# Editing an antibody Fv against 4-carboxymuconolactone decarboxylase

Target, 4-carboxymuconolactone decarboxylase: MIEYPENYLTFQEMFPELIQAHEHAGTLARNVGPIDVKTGHLIQLAACVALRSEGGAHSHARRAIAAGASSEEIYHMIALLVDTVGFSTAAAAFSWMNDIIGTNL

Starting Fv: VH: DVQLVESGGGLVQPGGSRKLSCAASGFTLGYNDMHWVRQAPEKGLEWVAYINTGSTQIYYADTVKGRFTISRDNPKNTLFLQMTSLRSEDTAMYYCARLYDGDFIPLFYVDVWGAGTTVTVSS VL: DIQLTQSPASLAVSLGQRVTISCRASESVNAFRFDYLQWYQQKPGQPPKLLIYAASHLQSGVPARFSGSGSGTDFSLNIHPVEEDDIAMYFCQQSLNLRLTFGGGTKLEIK

Predicted structure:
């Protein structure tokens, strides 16, 4: 089994400036327009689900919740995606989010 | 060299006001969420406030809410804490702290602390 | 709020010995495959310095004699072998959410 957290940490250690530049671009994008922090992260979360990026999905879900997104909003976003990205992709995302019961992010 | 340097502390009377500054060097402040954390003499650490990069998401500890205001001036690479209605229990070393928050993995934690500036509230 | 309880409050050990400091969270700090628990070192008159993030990951530049372990609610910081430079206050900190909380701290002294 590939441990996704260690792979991302290793990649970041190998190419720290590249990853930093990528994350800076994300910060700029989130700040250039009127979409609020919660909605912006829900949008990025949905894109990560479509790309099957578990690490990205976890990161944006955490930040959406920190900005006030409820569990119901997270699961509703997944349900909205079934028609768009297919059931198997939505089911993977549902699995990724299921373990976040009662977290106080 | 990544550094955070606080200033603006000092002695103040109860009920008084102070504005703390935190100057960042070696990195662009505007790319990181920031915290203020304080430490009373001979005591533990207490989180005070959080501000995101765009100043659109701000949280305060209950002990300071309504009295303290966190703000930032990203073009000047500076973070602020405006303190009003100061009480003796606000006496502490005040640290600004940089939050690491990854886009590709769900890690976040304070990775850089400033040198600290002391606020003493004494009659 | 997630409360963090550290033990012991202080200890004194001889150079070269092993130190284990415990931190217990009032609720799990695990989410999204990570334990959101950090360890910081604070030497007298200095700001805190990050040692360990995400329970067990060593920060760049921190000596390998420091290590972290545990998951969920129970965590440990291990120092072996203890050196003179390790005289400091050590504290754990959770970052499961943006409202950070800290352990009460552990003072390490050398006999």
């Amino acid at each position: 089994m590939i441990e996704y957290p260690e792979n991302y940490l290793t990649f970041q250690e190998m190419f720290p400036e590249l990853i930093q530049a990528h994350e800076h671009a994300g910060t700029l994008a989130r700040n250039v327009g009127p979409i609020d922090v919660k909605t912006g992260h829900l949008i990025q979360l949905a894109a990560c689900v479509a790309l099957r990026s578990e690490g990205g999905a976890h990161s944006h879900a955490r930040r959406a919740i920190a900005a006030g997104a409820s569990s119901e909003e997270i699961y509703h976003m997944i349900a909205l995606l079934v028609d768009t990205v297919g059931f198997s992709t939505a089911a993977a995302a549902f699995s990724w989010m299921n373990d976040i019961i009662g977290t106080n992010l | 060299d990544v550094q955070l340097v606080e200033s603006g502390g000092g002695l103040v009377q109860p009920g008084g006001s102070r504005k703390l500054s935190c100057a960042a060097s070696g990195f662009t402040l505007g790319y990181n969420d920031m915290h203020w954390v304080r430490q009373a003499p001979e005591k533990g650490l207490e989180w005070v406030a959080y501000i995101n990069t765009g100043s659109t998401q701000i949280y305060y500890a209950d002990t300071v809410k309504g009295r303290f205001t966190i703000s930032r001036d990203n073009p000047k690479n500076t973070l602020f804490l405006q303190m009003t209605s100061l009480r003796s229990e606000d006496t502490a070393m005040y640290y600004c702290a940089r939050l690491y928050d990854g886009d590709f993995i769900p890690l976040f934690y304070v990775d850089v602390w400033g040198a600290g500036t002391t606020v003493t509230v004494s009659s | 709020d997630i409360q963090l309880t550290q033990s012991p409050a202080s200890l004194a050990v001889s150079l070269g010995q092993r130190v284990t400091i415990s931190c217990r969270a009032s609720e799990s700090v695990n989410a999204f495959r990570f334990d959101y628990l950090q360890w910081y070192q604070q030497k007298p008159g200095q700001p805190p310095k990050l040692l360990i993030y995400a329970a067990s990951h060593l920060q760049s530049g921190v000596p390998a004699r420091f290590s972290g372990s545990g998951s969920g609610t129970d965590f440990s910081l291990n120092i072996h072998p203890v050196e003179e430079d390790d005289i400091a206050m050590y504290f754990c900190q959770q970052s499961l959410n943006l409202r950070l909380t800290f352990g009460g701290g552990t003072k390490l002294e050398i006999k």

All structures and binding outcomes here came from computer prediction, not from measurement.

## The heavy-chain loops and the edge of the light chain

The first mutant carried H:Gly102→His in CDR-H3 (H: and L: mark the antibody's heavy and light chains, target residues have no prefix, and numbering is sequential along each chain). The glycine backbone had hydrogen-bonded to Ser59 and Arg63. Predicted affinity fell, so the starting design remained the parent sequence. The mutant could not be placed reliably on the target, which left the cause unclear.

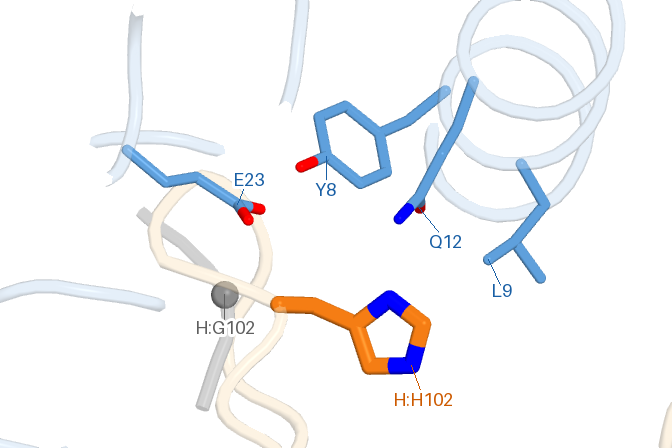
H:Gly102→His near Tyr8, Leu9, Gln12 and Glu23, with the old side chain in gray, the new one in orange and target residues in blue. Here and below, any dashes link polar atoms that lie close in one sampled model; some don't hold up in repeat predictions, and the text doesn't count them.

H:Gly102→Ser was then paired with H:Pro106→Glu, which replaced a proline resting against His58 and Ser59. Again predicted affinity dropped, and the binding geometry was uncertain. Trading a rigid ring for a flexible acid may have loosened the loop, but neither edit could be blamed individually.

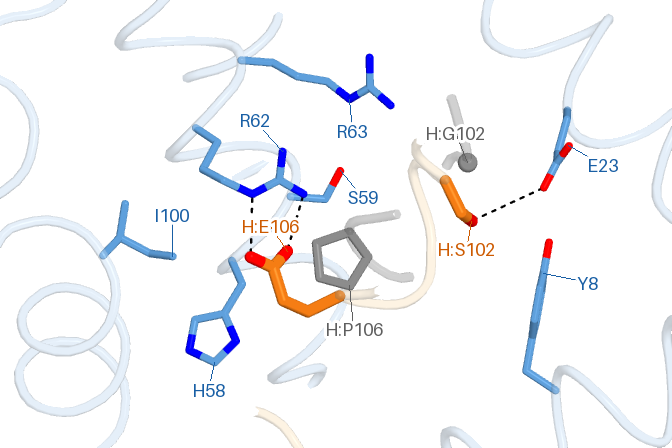
H:Gly102→Ser and H:Pro106→Glu among Glu23, His58, Ser59, Arg62 and Arg63.

The next mutant combined H:Tyr31→Arg with L:Leu96→Ala. The CDR-H1 tyrosine had lain against His24, Thr27 and Leu28, and the CDR-L3 leucine against Leu105. Predicted affinity fell steeply, with no dependable model of the complex. Either edit could have cost nonpolar contact.

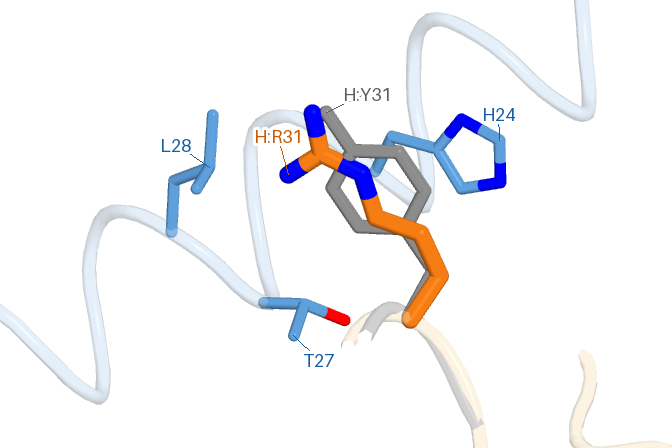
H:Tyr31→Arg, overlaid on the parent's pose, beside His24, Thr27 and Leu28.

H:Tyr31→Thr came with L:Leu98→Val, at a leucine that only grazed Ala66. This pair also brought a large fall in predicted affinity and no convincing pose. Since the leucine touched so little, the missing aromatic ring was the likelier cause, though it was not tested alone here.

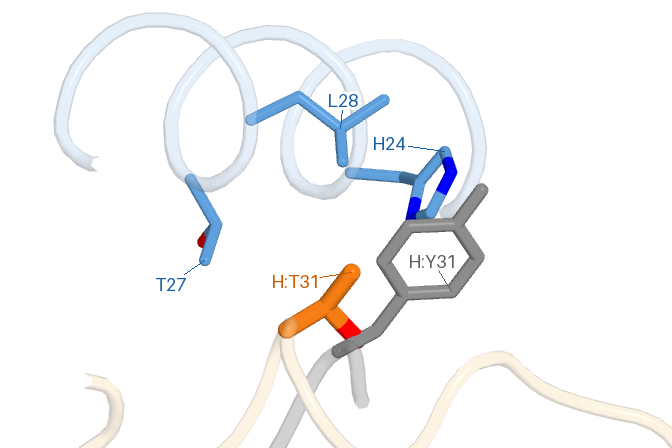
H:Tyr31→Thr beside His24, Thr27 and Leu28.

In CDR-L1, L:Ala31→Arg replaced a small side chain that sat against Thr103. Predicted affinity fell sharply. No trustworthy pose emerged, so the contacts offered no explanation. Perhaps the long side chain lacked room in this parent's orientation.

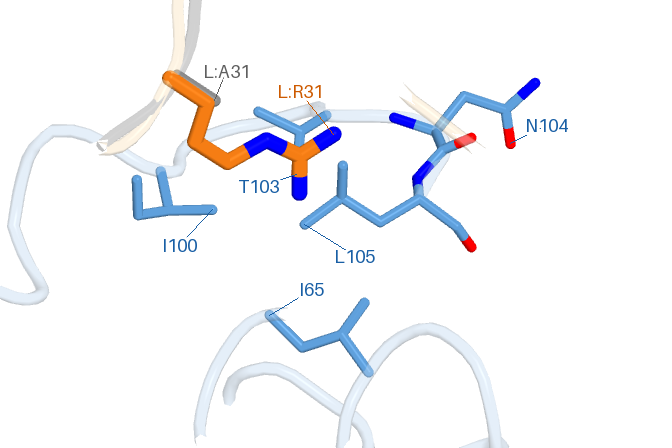
L:Ala31→Arg, overlaid on the parent's pose, near Ile100, Thr103, Asn104 and Leu105.

## Around Ala66 and Arg62

H:Asn52→Ser and H:Phe108→Tyr were made together. The CDR-H2 asparagine had just brushed Val37, while the CDR-H3 phenylalanine leaned on Arg62. Predicted affinity rose, and this mutant became the parent sequence.

H:Ser52 nestled against Ala66 and hydrogen-bonded to its backbone, and H:Tyr108 kept the contact with Arg62. The whole antibody shifted, so that H:Asp33 formed a salt bridge with Arg62 and H:Gly54 made a backbone-to-backbone hydrogen bond with Ala66. H:Tyr31 left His24 and Leu28 for Arg30, and H:Thr53 left Thr27. The shorter serine may have let CDR-H2 settle closer, but the gain could only be credited to the pair.

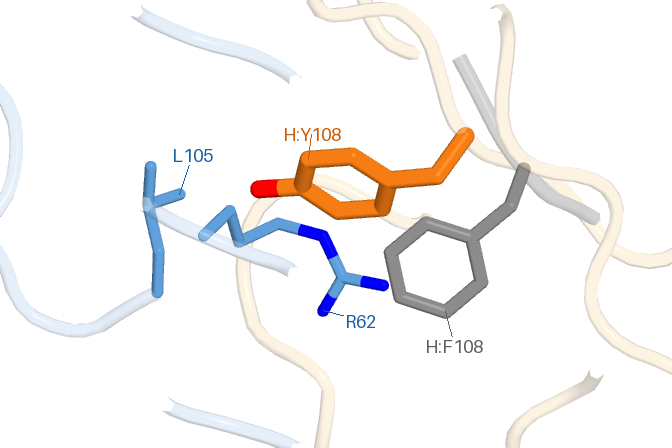
H:Phe108→Tyr with Arg62 and Leu105.

H:Asp33→Tyr changed the aspartate now paired with Arg62. The result was a large fall in predicted affinity, with no reliable placement. A bulky, neutral ring could not reproduce the salt bridge, which probably mattered in this pose.

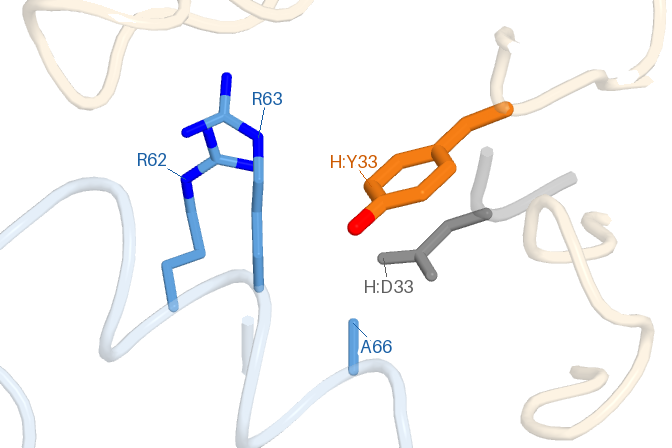
H:Asp33→Tyr near Arg62, Arg63 and Ala66.

## The light chain at Asp99, Ile100 and Leu9

L:Phe32→Asp replaced a ring packed against His58, Asp99 and Ile100. Predicted affinity plunged, and the model found no clear binding mode. The aspartate probably gave up nonpolar packing while putting a negative charge beside Asp99.

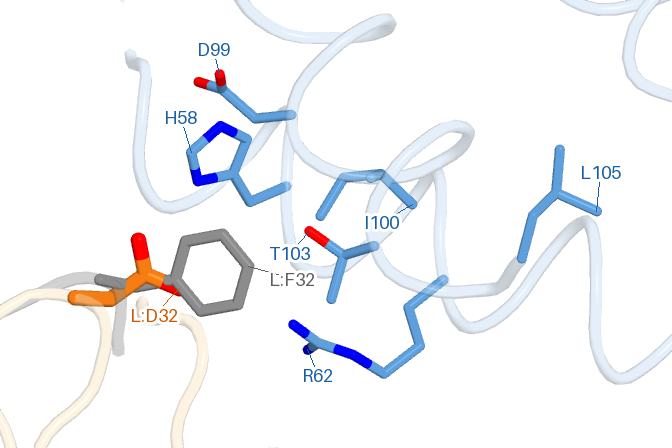
L:Phe32→Asp among His58, Arg62, Asp99 and Ile100.

L:Ala31→Arg was tried again on the current parent, where the alanine no longer had a consistent target contact. This time predicted affinity rose, and the edit joined the parent sequence. The arginine hydrogen-bonded to the Asp99 backbone and lay against Thr103, although L:His57 lost its hydrogen bond to Glu6. The earlier shift had apparently opened a gap that a long hydrogen-bond donor could span. The same edit had thus given opposite results in different backgrounds.

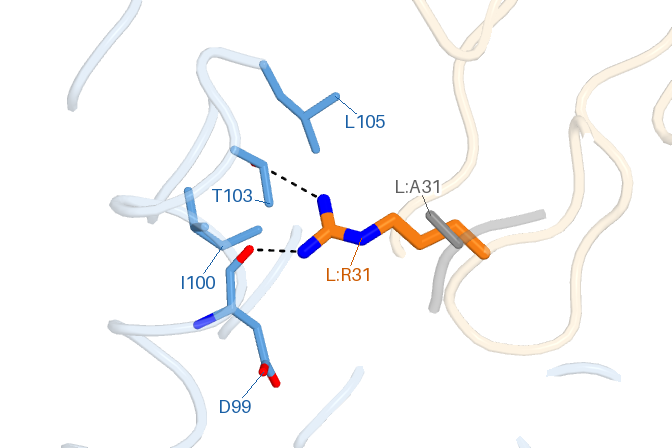
L:Ala31→Arg with Asp99, Ile100, Thr103 and Leu105.

In CDR-L2, L:His57→Ala removed a side chain that touched Leu9 and Glu13 and hydrogen-bonded to the latter. Predicted affinity held about level, and the parent kept its histidine. The alanine scarcely reached Leu9, while H:Phe104 lost contact with Tyr8 and H:Ile105 with Pro5 and Leu9. That these losses cost so little suggested a forgiving edge of the interface.

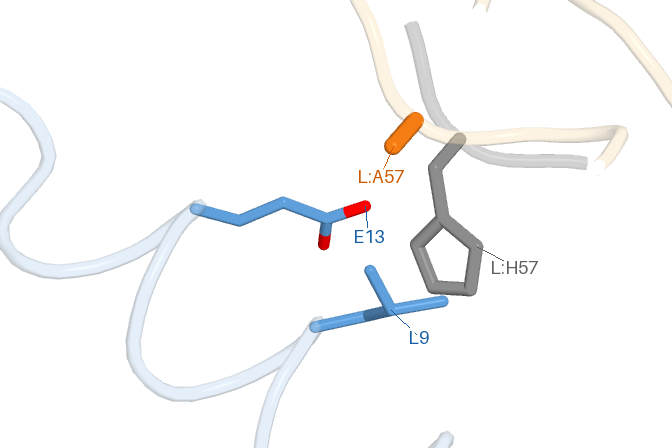
L:His57→Ala beside Leu9 and Glu13.

## CDR-H1 and CDR-H3 along the target's helices

H:Asp33→Tyr was repeated with L:Arg31 in place, where the aspartate still paired with Arg62. Once more predicted affinity fell steeply and the pose was unresolved. Seeing this in two parents strengthened the case for a small acid here, although lost charge and added bulk could not be told apart.

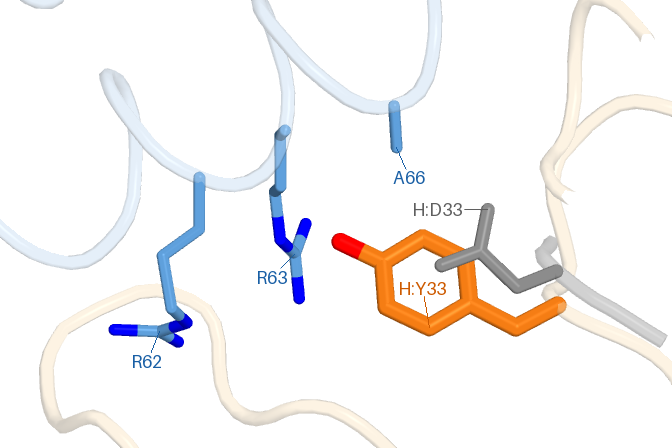
H:Asp33→Tyr with Arg62, Arg63 and Ala66.

H:Gly102→His was also revisited, at a glycine whose backbone still bonded to Ser59 and Arg63. In this background predicted affinity rose, and the histidine was carried into the parent sequence. It kept only the backbone bond to Ser59. Elsewhere, H:Tyr31 lost its hold on Asn31, and H:Asp103 lost a backbone hydrogen bond to His60.

The contacts did not explain the gain. Histidine restricts the backbone more than glycine does, and may have steadied a loop shape that suited the shifted pose but not the original one.

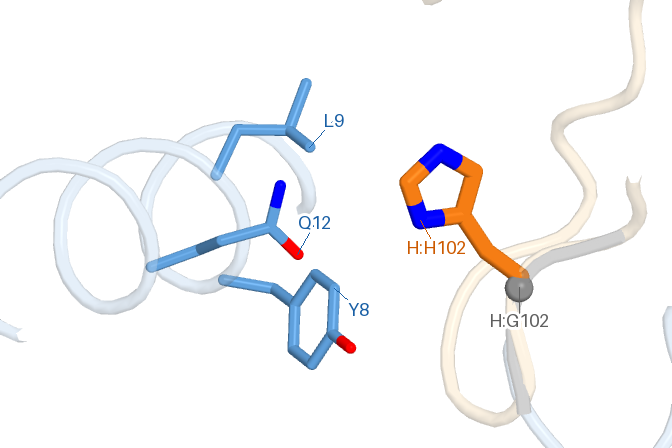
H:Gly102→His near Tyr8, Leu9 and Gln12.

H:Pro106→Asp replaced the proline, which now sat on Gly55 and His58. Predicted affinity declined. The aspartate kept the His58 contact and formed a salt bridge with Arg62, but H:Asp33 lost its own bridge to that arginine. L:Arg31 gave up its bond to Asp99 and ended up near the like-charged Arg62, and H:Phe104 lost its backbone bond to Gly56. The new acid seemed to compete for a partner that was already taken. As with the earlier glutamate, losing the proline's rigidity may also have hurt.

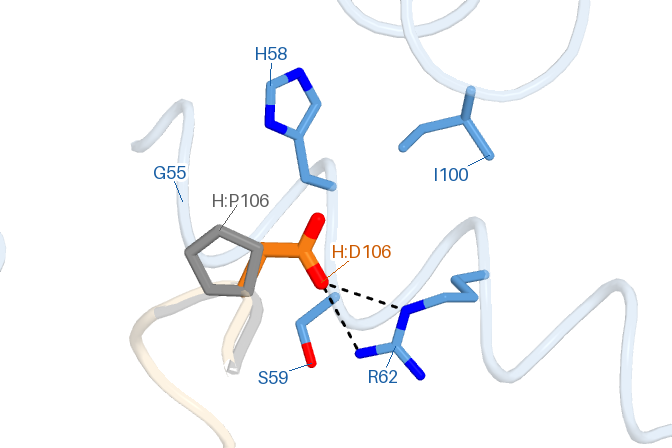
H:Pro106→Asp among Gly55, His58, Ser59 and Arg62.

H:Tyr31→Pro removed a tyrosine that packed against Arg30 and Val37 and hydrogen-bonded to the Arg30 backbone. A large fall in predicted affinity followed. The proline made only glancing contact with Thr27 and Asn31. H:Thr28 lost its hydrogen bond to Asn31, and H:Thr53 lost its bonds to the backbone of Ala66 and Ala67.

CDR-H3 gained contacts with Tyr8, Leu9 and His60, but they did not compensate. Together with the arginine and threonine mutants, this suggested that the tyrosine ring anchored this side of the interface.

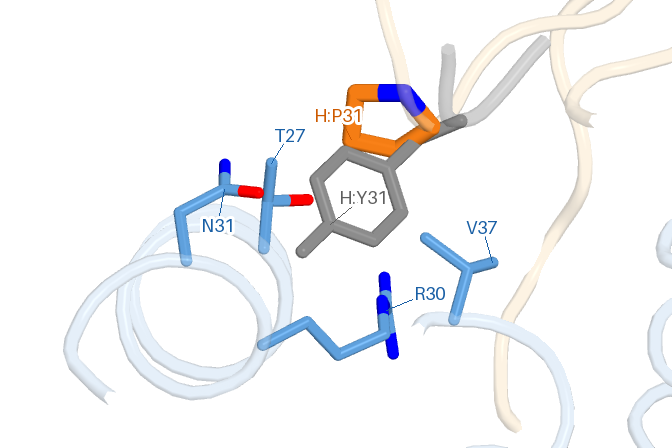
H:Tyr31→Pro with Thr27, Arg30, Asn31 and Val37.

H:Asp101→Glu lengthened an acid that formed a salt bridge with Arg62 and lay against Arg63. Predicted affinity was essentially unchanged, so the aspartate stayed. The glutamate preserved those interactions, packed against Arg62 and added a hydrogen bond to Ser59, while H:His102 reached Tyr8. Keeping the charge was probably what counted, and the extra flexibility may have offset the added contacts.

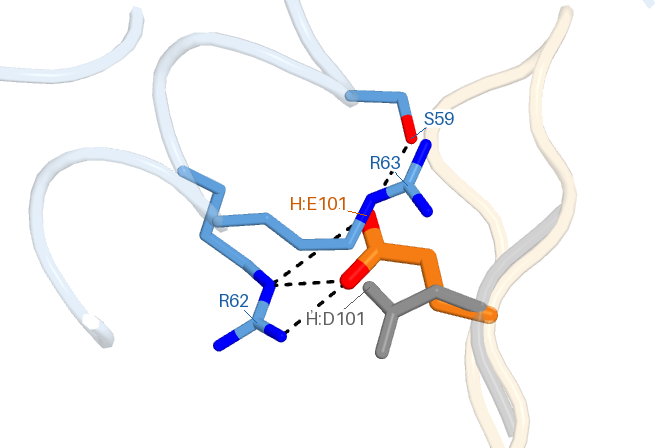
H:Asp101→Glu with Ser59, Arg62 and Arg63.

## The His58 patch and CDR-H2

L:Phe32→Leu put a smaller nonpolar side chain in place of the ring on His58, Asp99 and Ile100. Predicted affinity barely moved, and the parent was retained. The leucine still touched His58 and Asp99 but not Ile100. H:Pro106 also left Gly55, and L:Tyr53 lost a hydrogen bond to Gln12. Set against the aspartate mutant, this implied that the site needed hydrophobic bulk more than an aromatic ring.

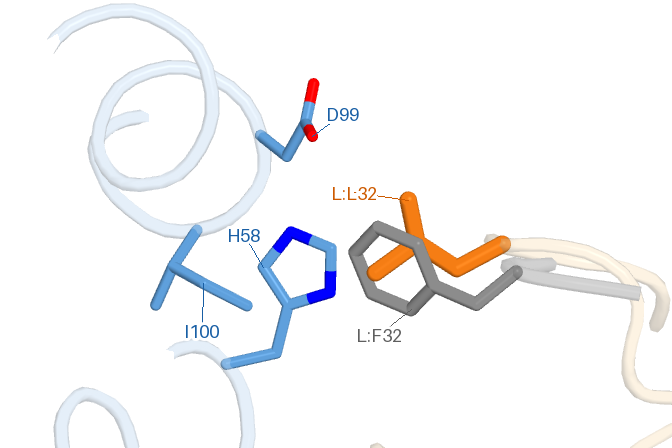
L:Phe32→Leu with His58, Asp99 and Ile100.

L:Phe32→Leu was then combined with H:Ser52→Val, at the serine that touched Ala66 and hydrogen-bonded to its backbone. Predicted affinity fell sharply. The leucine made the same contacts as before, while the valine packed on Ala66 and Ala67 without the hydrogen bond. H:Tyr31 moved from Arg30 and Val37 to Thr27, Leu28 and Asn31, and H:Thr28 lost its bond to Asn31.

Because the leucine alone had been neutral, the valine was the likely cause. Branched and lacking a hydroxyl, it appeared to unseat the neighboring heavy-chain contacts.

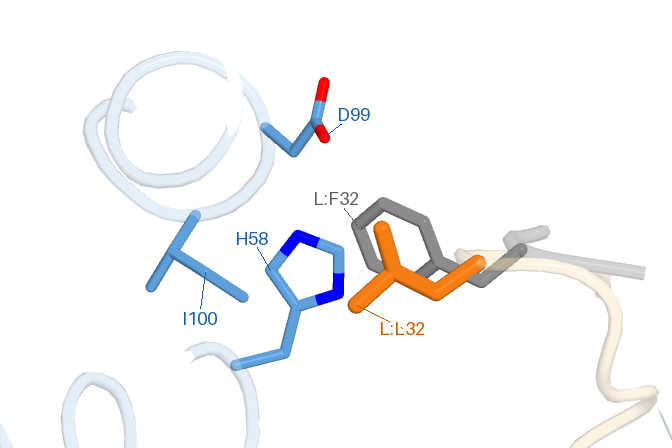
L:Phe32→Leu beside His58, Asp99 and Ile100.

## What the predictions favor on this target

The best design carried H:Asn52→Ser, H:Phe108→Tyr, L:Ala31→Arg and H:Gly102→His. Its interface was modelled with confidence, and its predicted affinity was far above that of the starting Fv.

Its sequence: VH: DVQLVESGGGLVQPGGSRKLSCAASGFTLGYNDMHWVRQAPEKGLEWVAYISTGSTQIYYADTVKGRFTISRDNPKNTLFLQMTSLRSEDTAMYYCARLYDHDFIPLYYVDVWGAGTTVTVSS VL: DIQLTQSPASLAVSLGQRVTISCRASESVNRFRFDYLQWYQQKPGQPPKLLIYAASHLQSGVPARFSGSGSGTDFSLNIHPVEEDDIAMYFCQQSLNLRLTFGGGTKLEIK

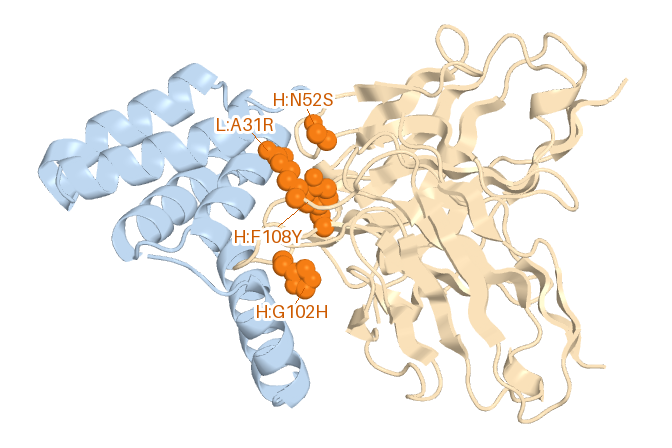
The whole final complex, with the target in pale blue, the antibody in pale orange and side chains that differ from the start as orange spheres.

The predictions favored acids facing the target's arginines: H:Asp33 and either Asp or Glu at H:101 for Arg62, and H:Asp103, which was never varied, for Arg30 and Arg63. They favored tyrosine at H:31 against Arg30 and Val37, and a small hydrogen-bonding residue at H:52 for the Ala66 backbone. Around His58, they preferred proline at H:106 and a sizeable nonpolar residue at L:32.

H:Phe104 and H:Ile105 covered the Pro5, Tyr8 and Leu9 patch but were not edited, and nearby L:His57 appeared dispensable. Arginine at L:31, reaching the Asp99 backbone, and histidine at H:102 helped only in parents that already carried H:Ser52 and H:Tyr108, so edits were worth retesting once the pose had moved.

The changes to avoid, by these predictions, were removing the H:Tyr31 ring, putting a bulky neutral residue at H:33 or a branched nonpolar one at H:52, and placing an acid at L:32 or H:106. A new salt bridge was no predicted gain when it came at the cost of an existing one and the hydrogen bonds around it.